Editing a nanobody against V-type ATP synthase subunit F

The surface we are looking at is a short strand with helices on either side, on subunit F of the V-type ATP synthase from Candidatus Methanosuratincola. A nanobody covers it, mainly with its third binding loop, CDR3. All the structures and outcomes here come from computation, and none has been measured.

The target sequence is: MKIFFVGSPQLADGYKIAGVDPIAVATEDDFLQALQSLASNEEAGIVLMDSDYASAVKGKVEKLKIRSKLPVFIEVPGRKTGAAVDLKAMISRIMGVNV

The starting nanobody is: QVQLQESGGGLVQAGGSLRLSCAASERTLGRVTRGWFRQGPGKEREFAAAIIVLSGRTYYADSVKGRFTISRDNDKNTVYLQMNSLKPDDTAVYYCAATNAWGSAFVLKEEDYAYWGQGTQVTVSS

Co-folded model of the target and the binder:
Amino acid sequence: MKIFFVGSPQLADGYKIAGVDPIAVATEDDFLQALQSLASNEEAGIVLMDSDYASAVKGKVEKLKIRSKLPVFIEVPGRKTGAAVDLKAMISRIMGVNV
Amino acid sequence: QVQLQESGGGLVQAGGSLRLSCAASERTLGRVTRGWFRQGPGKEREFAAAIIVLSGRTYYADSVKGRFTISRDNDKNTVYLQMNSLKPDDTAVYYCAATNAWGSAFVLKEEDYAYWGQGTQVTVSS
């Protein structure tokens, strides 16, 4: 079971350091394509979504969340809400909830 | 560390075919996209083809479109480049590369690829 991040290149680097598999995107269409591909990926347990992208295509994201038992799709702060988020603590909490 | 290993290069007559393989040492590490780049004698390295491994979406340089086909075997963690109707101008060292980026904004540019193979020589004789 793996944790992926889909979002801006700027945030992707931070997630890579935290041991999350990042997918860097530049457009909302590529964001959606990546989520759709991960929805059918048997290795994907958790998909962290850049909130800046997820909010722009909210309706389509909600459809993915409803259809998918796994992976679990979780919105995380984008660049605009880039307060000091402890990524390791957040990831540990997410993993603990799913155990 | 991800290691990429190309194979299948060699000498072929014009009009012939070759299939290149790119095996990756591990399935998991940041390999959203696999690409092929090539460097001809006295030339700069140029984009040839790429595939987004997770979706199967492909990209080709205009110079190879219709003649080259990129494909994947996710079970073997391997990407292939089928090269048909080869021309002397296709003579080059072919490099396999990998990146964690998605879409045309990234996959065409060699600077966006983090992992590279050693290269395999393809020589097309007239």
């Amino acid at each position: 079971m793996k944790i992926f991040f889909v979002g801006s290149p700027q945030l992707a680097d931070g997630y890579k350091i935290a041991g999350v598999d990042p997918i860097a995107v530049a457009t909302e269409d590529d964001f959606l394509q990546a989520l759709q591909s991960l929805a059918s990926n048997e290795e994907a347990g958790i998909v962290l979504m850049d909130s800046d992208y997820a909010s722009a295509v909210k309706g389509k994201v909600e459809k993915l969340k409803i259809r998918s038992k796994l992976p679990v799709f979780i919105e995380v702060p984008g660049r605009k809400t880039g307060a000091a988020v402890d990524l390791k603590a957040m990831i540990s909490r997410i993993m603990g909830v799913n155990v | 560390q991800v290691q990429l290993q190309e194979s299948g290069g060699g000498l072929v007559q014009a009009g012939g075919s070759l299939r290149l393989s790119c095996a990756a040492s591990e399935r998991t590490l940041g390999r959203v996209t696999r690409g092929w780049f090539r460097q001809g004698p006295g030339k700069e390295r140029e984009f040839a083809a790429a595939i987004i491994v997770l979706s199967g979406r492909t990209y080709y340089a205009d110079s190879v479109k219709g003649r080259f086909t990129i494909s994947r075997d996710n079970d073997k963690n391997t990407v292939y480049l089928q090269m048909n109707s080869l021309k002397p101008d296709d003579t080059a060292v072919y490099y396999c590369a990998a990146t964690n980026a998605w879409g045309s904004a990234f996959v065409l540019k060699e600077e966006d690829y983090a992992y590279w193979g050693q290269g395999t020589q393809v020589t097309v004789s007239s």

Numbering runs sequentially along each chain, with no antibody scheme. At the start, the binder's Asn100 and Trp102 form backbone hydrogen bonds with target Ala24. Asn100 also rests on target Pro22, Trp102 lies against target Ile23, Asp30, Gln33 and Ala34, and Phe106 covers target Pro9, Val25 and Ala26. From CDR1, Arg27 makes a salt bridge with target Glu43, while Thr28 and Val32 touch target Lys2 and Ile23, respectively. From CDR2, Arg57 hydrogen-bonds to target Gln33. Every edit is to the binder, and each step builds on the best design so far, the current lead.

We begin with p.Asn100Phe and p.Ala101Trp. The modelled complex is less tight than with the starting design. Phe100 adds contact with target Lys16, and Trp101 spreads over target Pro9, Ala24, Val25 and Ala26, where alanine only grazed Ala24. But the binder's Phe106 loses Pro9 and Val25, and Arg57 loses its hydrogen bond. Trp101 and Phe106 may be competing for one patch.

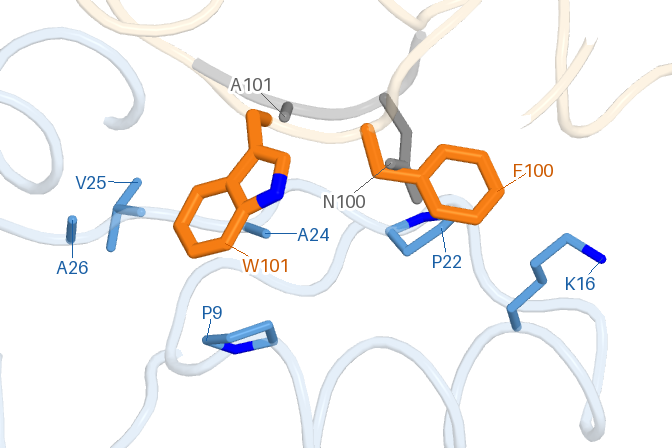
Edits p.Asn100Phe and p.Ala101Trp, old side chains gray and new ones orange, with target Pro9, Lys16, Pro22 and Ala24 to Ala26 in blue. Each close-up shows one of several predicted models, with close polar atoms joined by dashes; the discussion ignores those that don't recur across predictions.

Under p.Gly30Ser, p.Asn100Gln and p.Phe106Met, predicted affinity falls sharply. The binder's Gly30 had no stable contact, whereas Asn100 and Phe106 both sat on the target strand. The variant cannot be placed reliably on the target, so we have no new contacts to read.

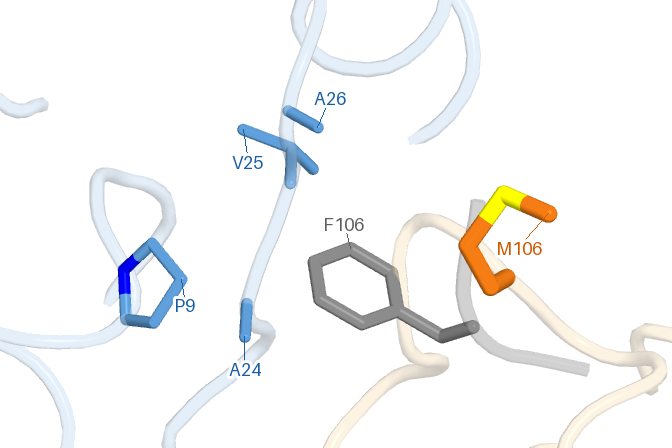
Edit p.Phe106Met, overlaid on the earlier pose, near target Pro9, Val25 and Ala26.

With p.Ser55Asn, p.Asn100Ser and p.Ala105Ser, computed binding trails the current lead by a long way. Ser55 and Ala105 only brushed target Ser37 and Ala26, while Asn100 paired with the strand. Again the binding arrangement is uncertain, and no single edit can be blamed.

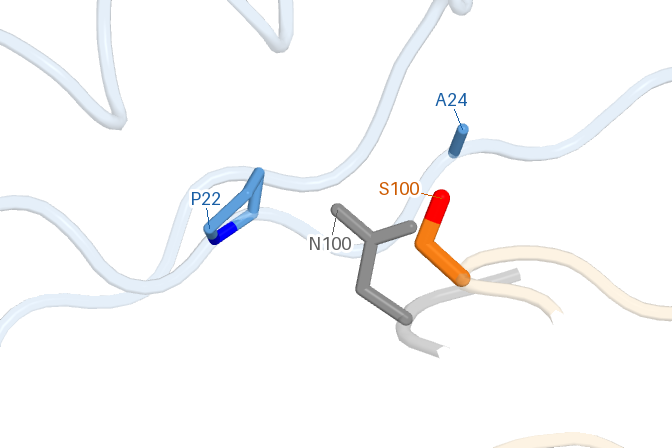
Edit p.Asn100Ser beside target Pro22 and Ala24.

Carrying p.Ala101Trp and p.Phe106Leu, the nanobody is expected to be a much weaker binder. This step adds bulk beside target Ala24 and removes the ring that covered target Pro9, Val25 and Ala26. No dependable structure emerges to explain the loss, and the starting design stays in place.

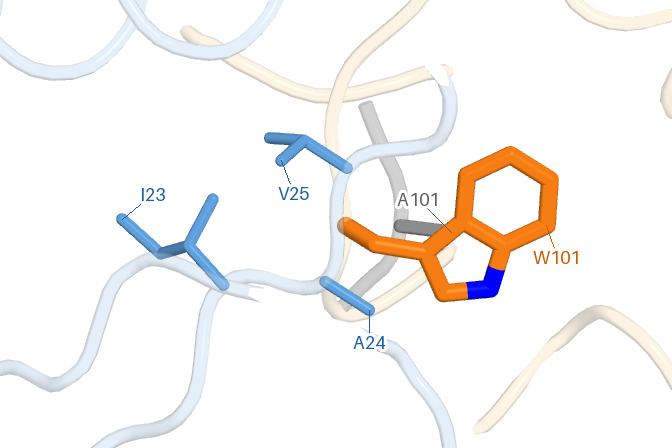
Edit p.Ala101Trp beside target Ile23, Ala24 and Val25.

Next come p.Leu29Pro, p.Ala101Tyr and p.Asp112Lys. The complex is predicted to be tighter, and all three edits pass into the current lead. Tyr101 settles against target Pro9 and Ala24, while binder positions 29 and 112 make no lasting contact before or after. Aromatic rings sit well against proline, so tyrosine is a plausible contributor, though this step does not isolate it.

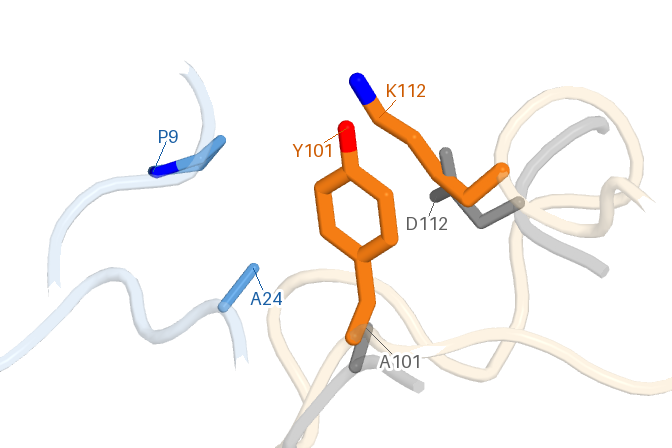
Edits p.Ala101Tyr and p.Asp112Lys, with target Pro9 and Ala24.

Under p.Asn100Tyr, p.Ser104Lys and p.Phe106Thr, modelled affinity hardly moves, so the current lead stands. In that lead, Asn100 offers only its backbone bond. Tyr100 keeps it, adds packing with target Ala12, Lys16, Pro22 and Ala24, and hydrogen-bonds to target Asp13. However, Thr106 gives up the phenylalanine's patch, position 104 loses its faint touch on target Asp30, and Trp102 loses target Val25. Gains and losses may cancel.

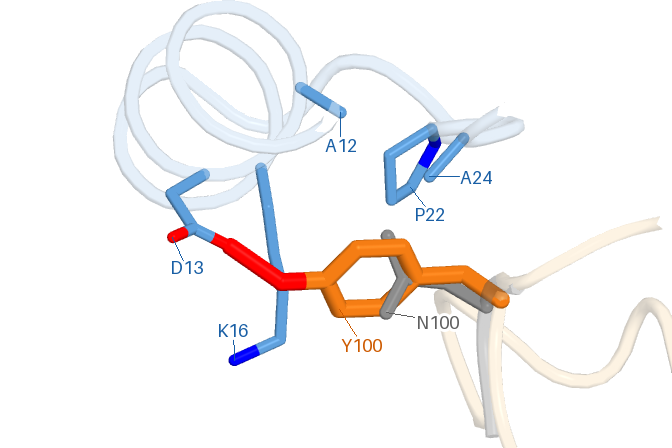
Edit p.Asn100Tyr among target Ala12, Asp13, Lys16, Pro22 and Ala24.

With p.Val32Trp and p.Ala105Trp, predicted binding falls far behind the current lead. Val32 rested on target Ile23 and Ala105 skimmed target Ala26, yet neither tryptophan finds a stable contact. Perhaps there is no room for so large a ring to face the target at these sites.

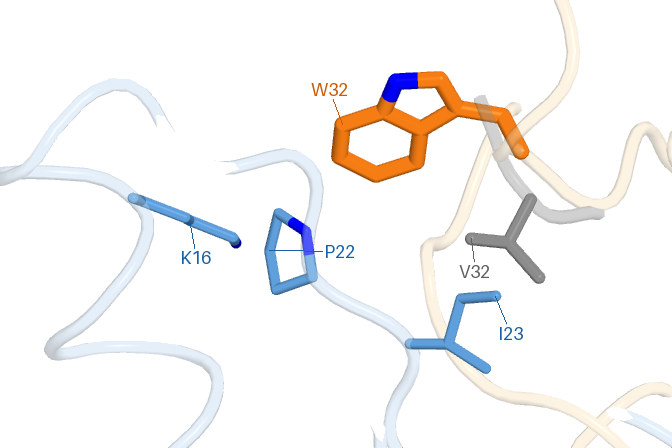
Edit p.Val32Trp, with target Lys16, Pro22 and Ile23.

Carrying p.Leu54Ile, p.Ser55Gly and p.Gly103Arg, the binder is computed to be far weaker. The old contacts were all light: Leu54 with target Ile23, Ser37, Leu38 and Asn41, Ser55 with target Ser37, and Gly103 with target Asp30. Adding and removing glycines could change loop shape, but without a trustworthy pose that remains a guess.

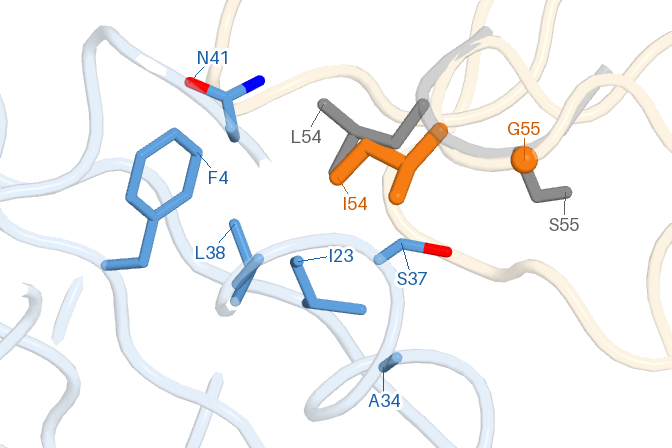
Edits p.Leu54Ile and p.Ser55Gly, overlaid on the earlier pose, near target Ile23, Ser37, Leu38 and Asn41.

Now take p.Arg57Tyr and p.Phe106Ile. The modelled complex is much less tight. Tyr57 merely grazes target Gln33, where arginine made a hydrogen bond, and Ile106 holds only target Ala26, probably because it lacks the ring's reach. Elsewhere, Trp102 trades target Val25 for Ser37 and the binder's Tyr115 gains a hydrogen bond to target Lys16, evidently without making up the difference.

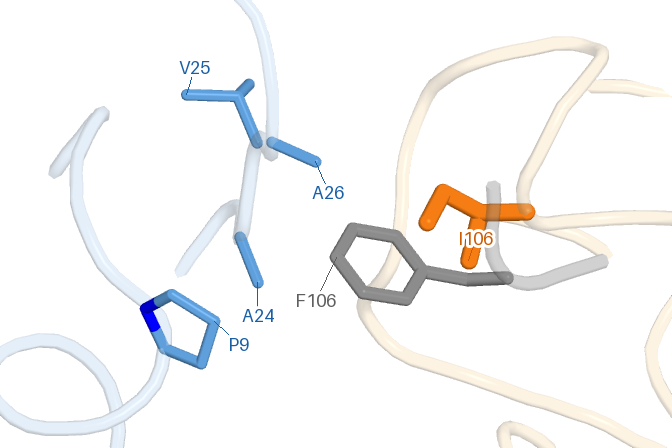
Edit p.Phe106Ile beside target Pro9, Val25 and Ala26.

Under p.Arg27Met and p.Leu54Val, predicted affinity drops steeply. In the current lead, Arg27 has no persistent target contact, and methionine has none either. The shorter Val54 retains just one of leucine's light touches, on target Ser37. These small changes do not explain so large a loss.

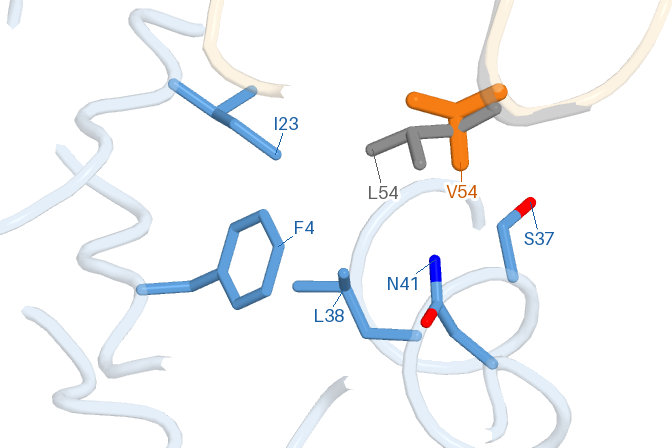
Edit p.Leu54Val near target Ile23, Ser37, Leu38 and Asn41.

With p.Leu54Val, p.Asn100Gly and p.Tyr101Asp, computed binding lags far behind, and the variant has no reliable placement. Aspartate puts a charge where a ring met the target's nonpolar Pro9 and Ala24, and glycine may loosen the backbone that pairs with the strand. Either could hurt, as could the valine.

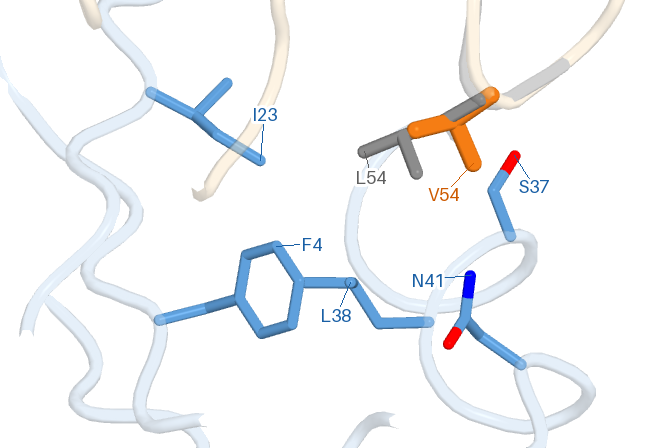
Edit p.Leu54Val, overlaid on the earlier pose, with target Phe4, Ile23, Ser37 and Leu38.

Carrying p.Val32Ser, p.Asn100Glu and p.Phe106Met, the nanobody is expected to bind far more weakly. Glu100 does gain a salt bridge with target Lys16 and contact with Pro22. But Ser32 lets go of target Ile23, Met106 keeps only target Ala26, and Trp102 loses target Val25 and Asp30. One charge pair seems a poor exchange for that much packing.

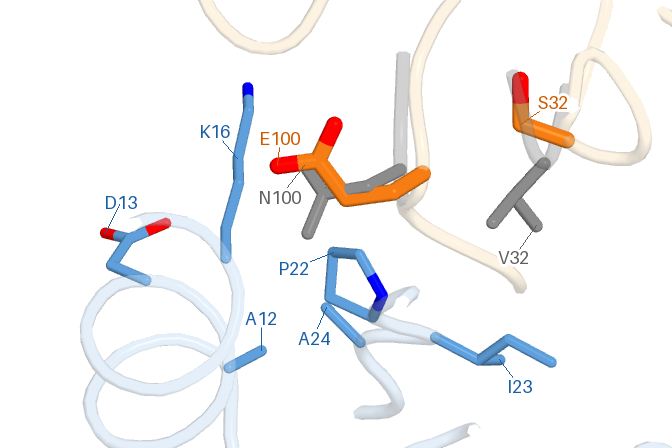
Edits p.Asn100Glu and p.Val32Ser near target Lys16, Pro22, Ile23 and Ala24.

Next are p.Arg31Asp and p.Asn100Phe. The complex is predicted to be tighter, and both edits join the current lead. Arg31 sat close to the target's positive Lys2, so aspartate may relieve a repulsion, even with no stable contact of its own. Phe100 keeps the backbone bond and lies against target Ala12, Asp13, Lys16, Pro22 and Ala24, spanning helix and strand. The binder's Pro29 and Leu54 also engage target Asp21 and Leu38, and Tyr115 hydrogen-bonds to target Lys16. We cannot divide the credit between the two edits.

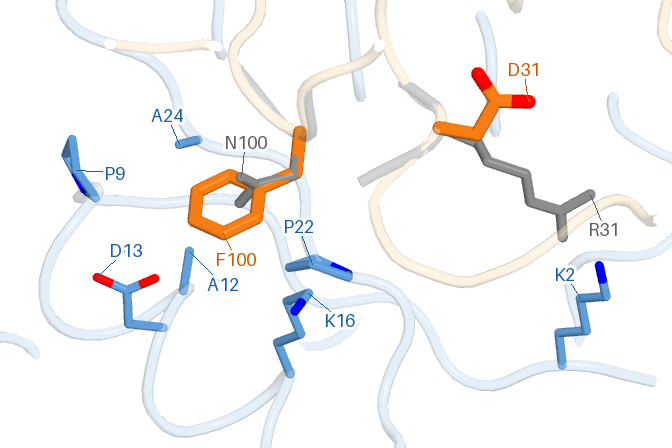
Edits p.Asn100Phe and p.Arg31Asp, with target Lys2, Ala12, Asp13, Lys16 and Pro22.

Under p.Pro29Phe, p.Phe100Asn and p.Trp102Phe, modelled affinity moves downward. Phe29 adds target Lys16 and Gly19, and Leu54 picks up target Ser37. Against that, packing at position 100 shrinks to target Pro22, and the smaller ring at 102 misses target Val25. The central contacts appear to outweigh those gained at the rim.

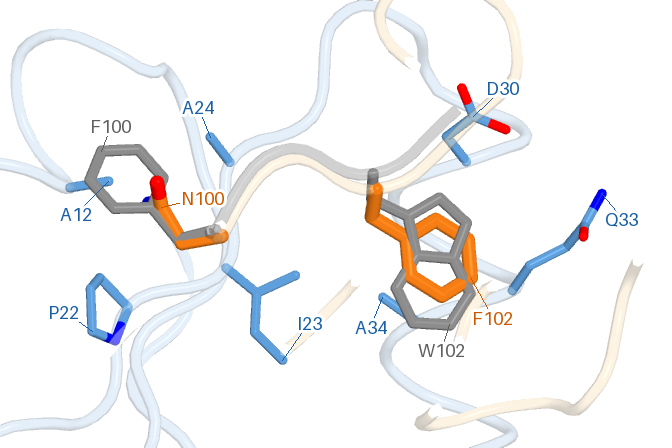
Edits p.Trp102Phe and p.Phe100Asn near target Pro22, Ile23, Ala24, Asp30 and Gln33.

With p.Tyr101Trp and p.Phe106Gly, predicted binding surpasses that of the current lead, and both edits are kept. Gly106 makes no stable contact, but Trp101 now covers target Val25 and Ala26 as well as Pro9 and Ala24. Arg57 gains a salt bridge with target Asp30, Trp102 reaches target Ser37, and Phe100 exchanges target Lys16 for Pro9. Recall that in the first step, Trp101 arrived with Phe106 still present. A reasonable inference is that glycine makes room for tryptophan to take over the patch.

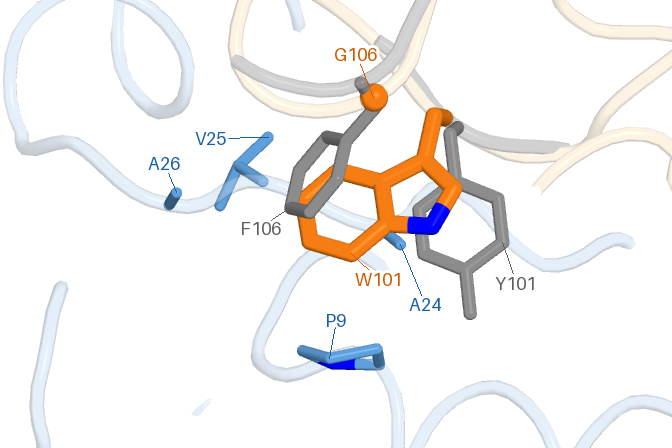
Edits p.Tyr101Trp and p.Phe106Gly beside target Pro9, Ala24, Val25 and Ala26.

Carrying p.Ser55Arg and p.Trp102Tyr, the binder is computed to be weaker. Arg55 turns a faint contact into hydrogen bonds with target Ser37 and the backbone of Gln33. Yet Tyr102 loses target Val25 and Ser37, and Tyr115 loses its hydrogen bond. Once more, a single ring seems too small for the space that tryptophan fills.

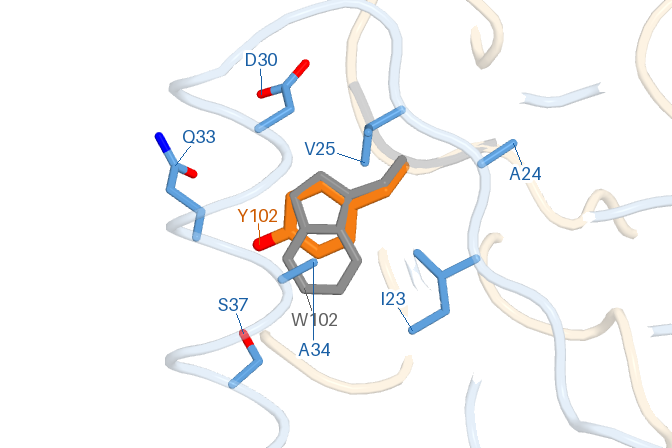
Edit p.Trp102Tyr among target Ile23, Val25, Asp30, Gln33, Ala34 and Ser37.

Now consider p.Gly103Phe and p.Ser104Gly. The predicted complex is far less tight. Both positions only brush target Asp30, before and after, so the contacts offer no explanation. The loop may need glycine's small size or backbone freedom at 103.

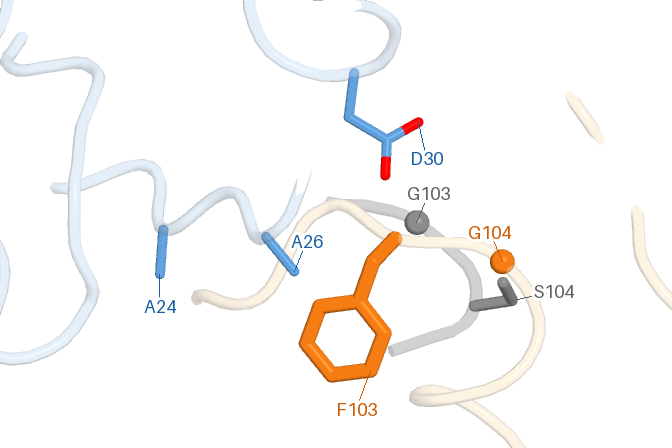
Edits p.Gly103Phe and p.Ser104Gly near target Ala24, Ala26 and Asp30.

Under p.Phe100Ser and p.Ser104Gly, computed affinity declines. Ser100 preserves the backbone bond, but of the phenylalanine's packing partners only target Pro22 remains, and Trp101 slips off target Val25. Position 104 still skims target Asp30. The missing ring is the likelier cause, although the glycine may contribute.

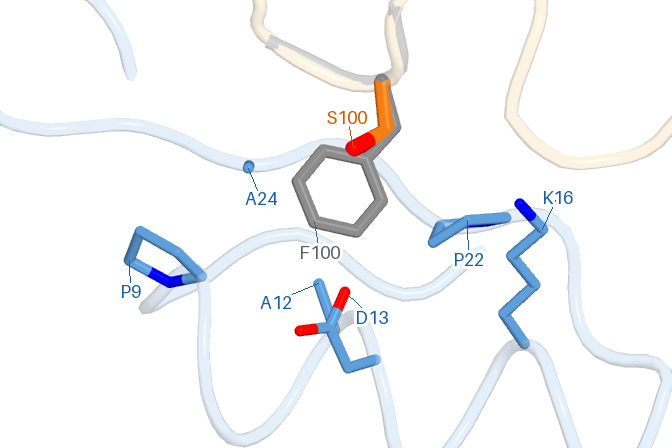
Edit p.Phe100Ser among target Pro9, Ala12, Asp13, Pro22 and Ala24.

With p.Phe100Asn and p.Trp101Thr, modelled binding trails the current lead by a wide margin. Asn100 keeps only the backbone bond, and Thr101 scarcely reaches target Ala24. The binder's Arg57 salt bridge and Tyr115 hydrogen bond disappear too. Removing both rings probably strips away packing that also holds those polar groups in position.

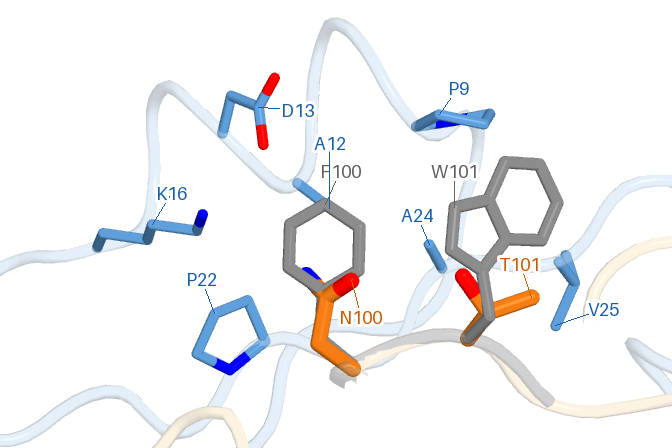
Edits p.Phe100Asn and p.Trp101Thr, with target Pro9, Ala12, Pro22, Ala24 and Val25.

The best design overall is therefore the one that emerges from p.Tyr101Trp and p.Phe106Gly, and it is predicted to bind far better than the start. Relative to the starting nanobody, it carries p.Leu29Pro, p.Arg31Asp, p.Asn100Phe, p.Ala101Trp, p.Phe106Gly and p.Asp112Lys, and its interface is modelled with confidence.

Its sequence is: QVQLQESGGGLVQAGGSLRLSCAASERTPGDVTRGWFRQGPGKEREFAAAIIVLSGRTYYADSVKGRFTISRDNDKNTVYLQMNSLKPDDTAVYYCAATFWWGSAGVLKEEKYAYWGQGTQVTVSS

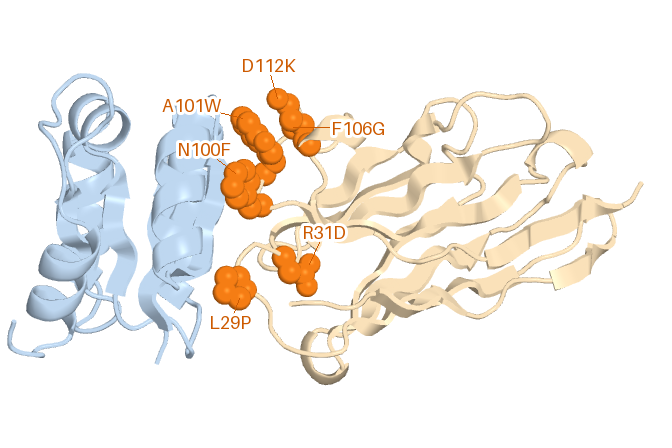
The whole final complex, target pale blue and binder pale orange, with side chains that differ from the start as orange spheres.

So what does this target want? The predictions favor three consecutive aromatic residues in CDR3, anchored by backbone hydrogen bonds from positions 100 and 102 to target Ala24. Phenylalanine at 100 bridges target Pro22 and the helix bearing Pro9, Ala12 and Asp13. Tryptophan at 101 covers target Pro9 and Ala24 to Ala26, and is favored with glycine at 106. Tryptophan at 102 fills the space between the strand and the target helix running from Asp30 to Ser37.

Around that core, the predictions favor keeping aliphatic Val32 and Leu54 against target Ile23 and Leu38, Arg57 paired with target Asp30 and Gln33, and Tyr115 hydrogen-bonded to target Lys16. The binder's Pro29 and Arg27 both meet target Asp21, although Arg27 also lies near the like charge of target Lys2.

Since the edits all come in groups, the cautions are inferences. The predictions lean against shrinking the three central rings, crowding Trp101 with a bulky residue at 106, replacing Gly103, and keeping a positive charge at binder position 31. They also lean against giving up central packing in return for a new salt bridge or hydrogen bond.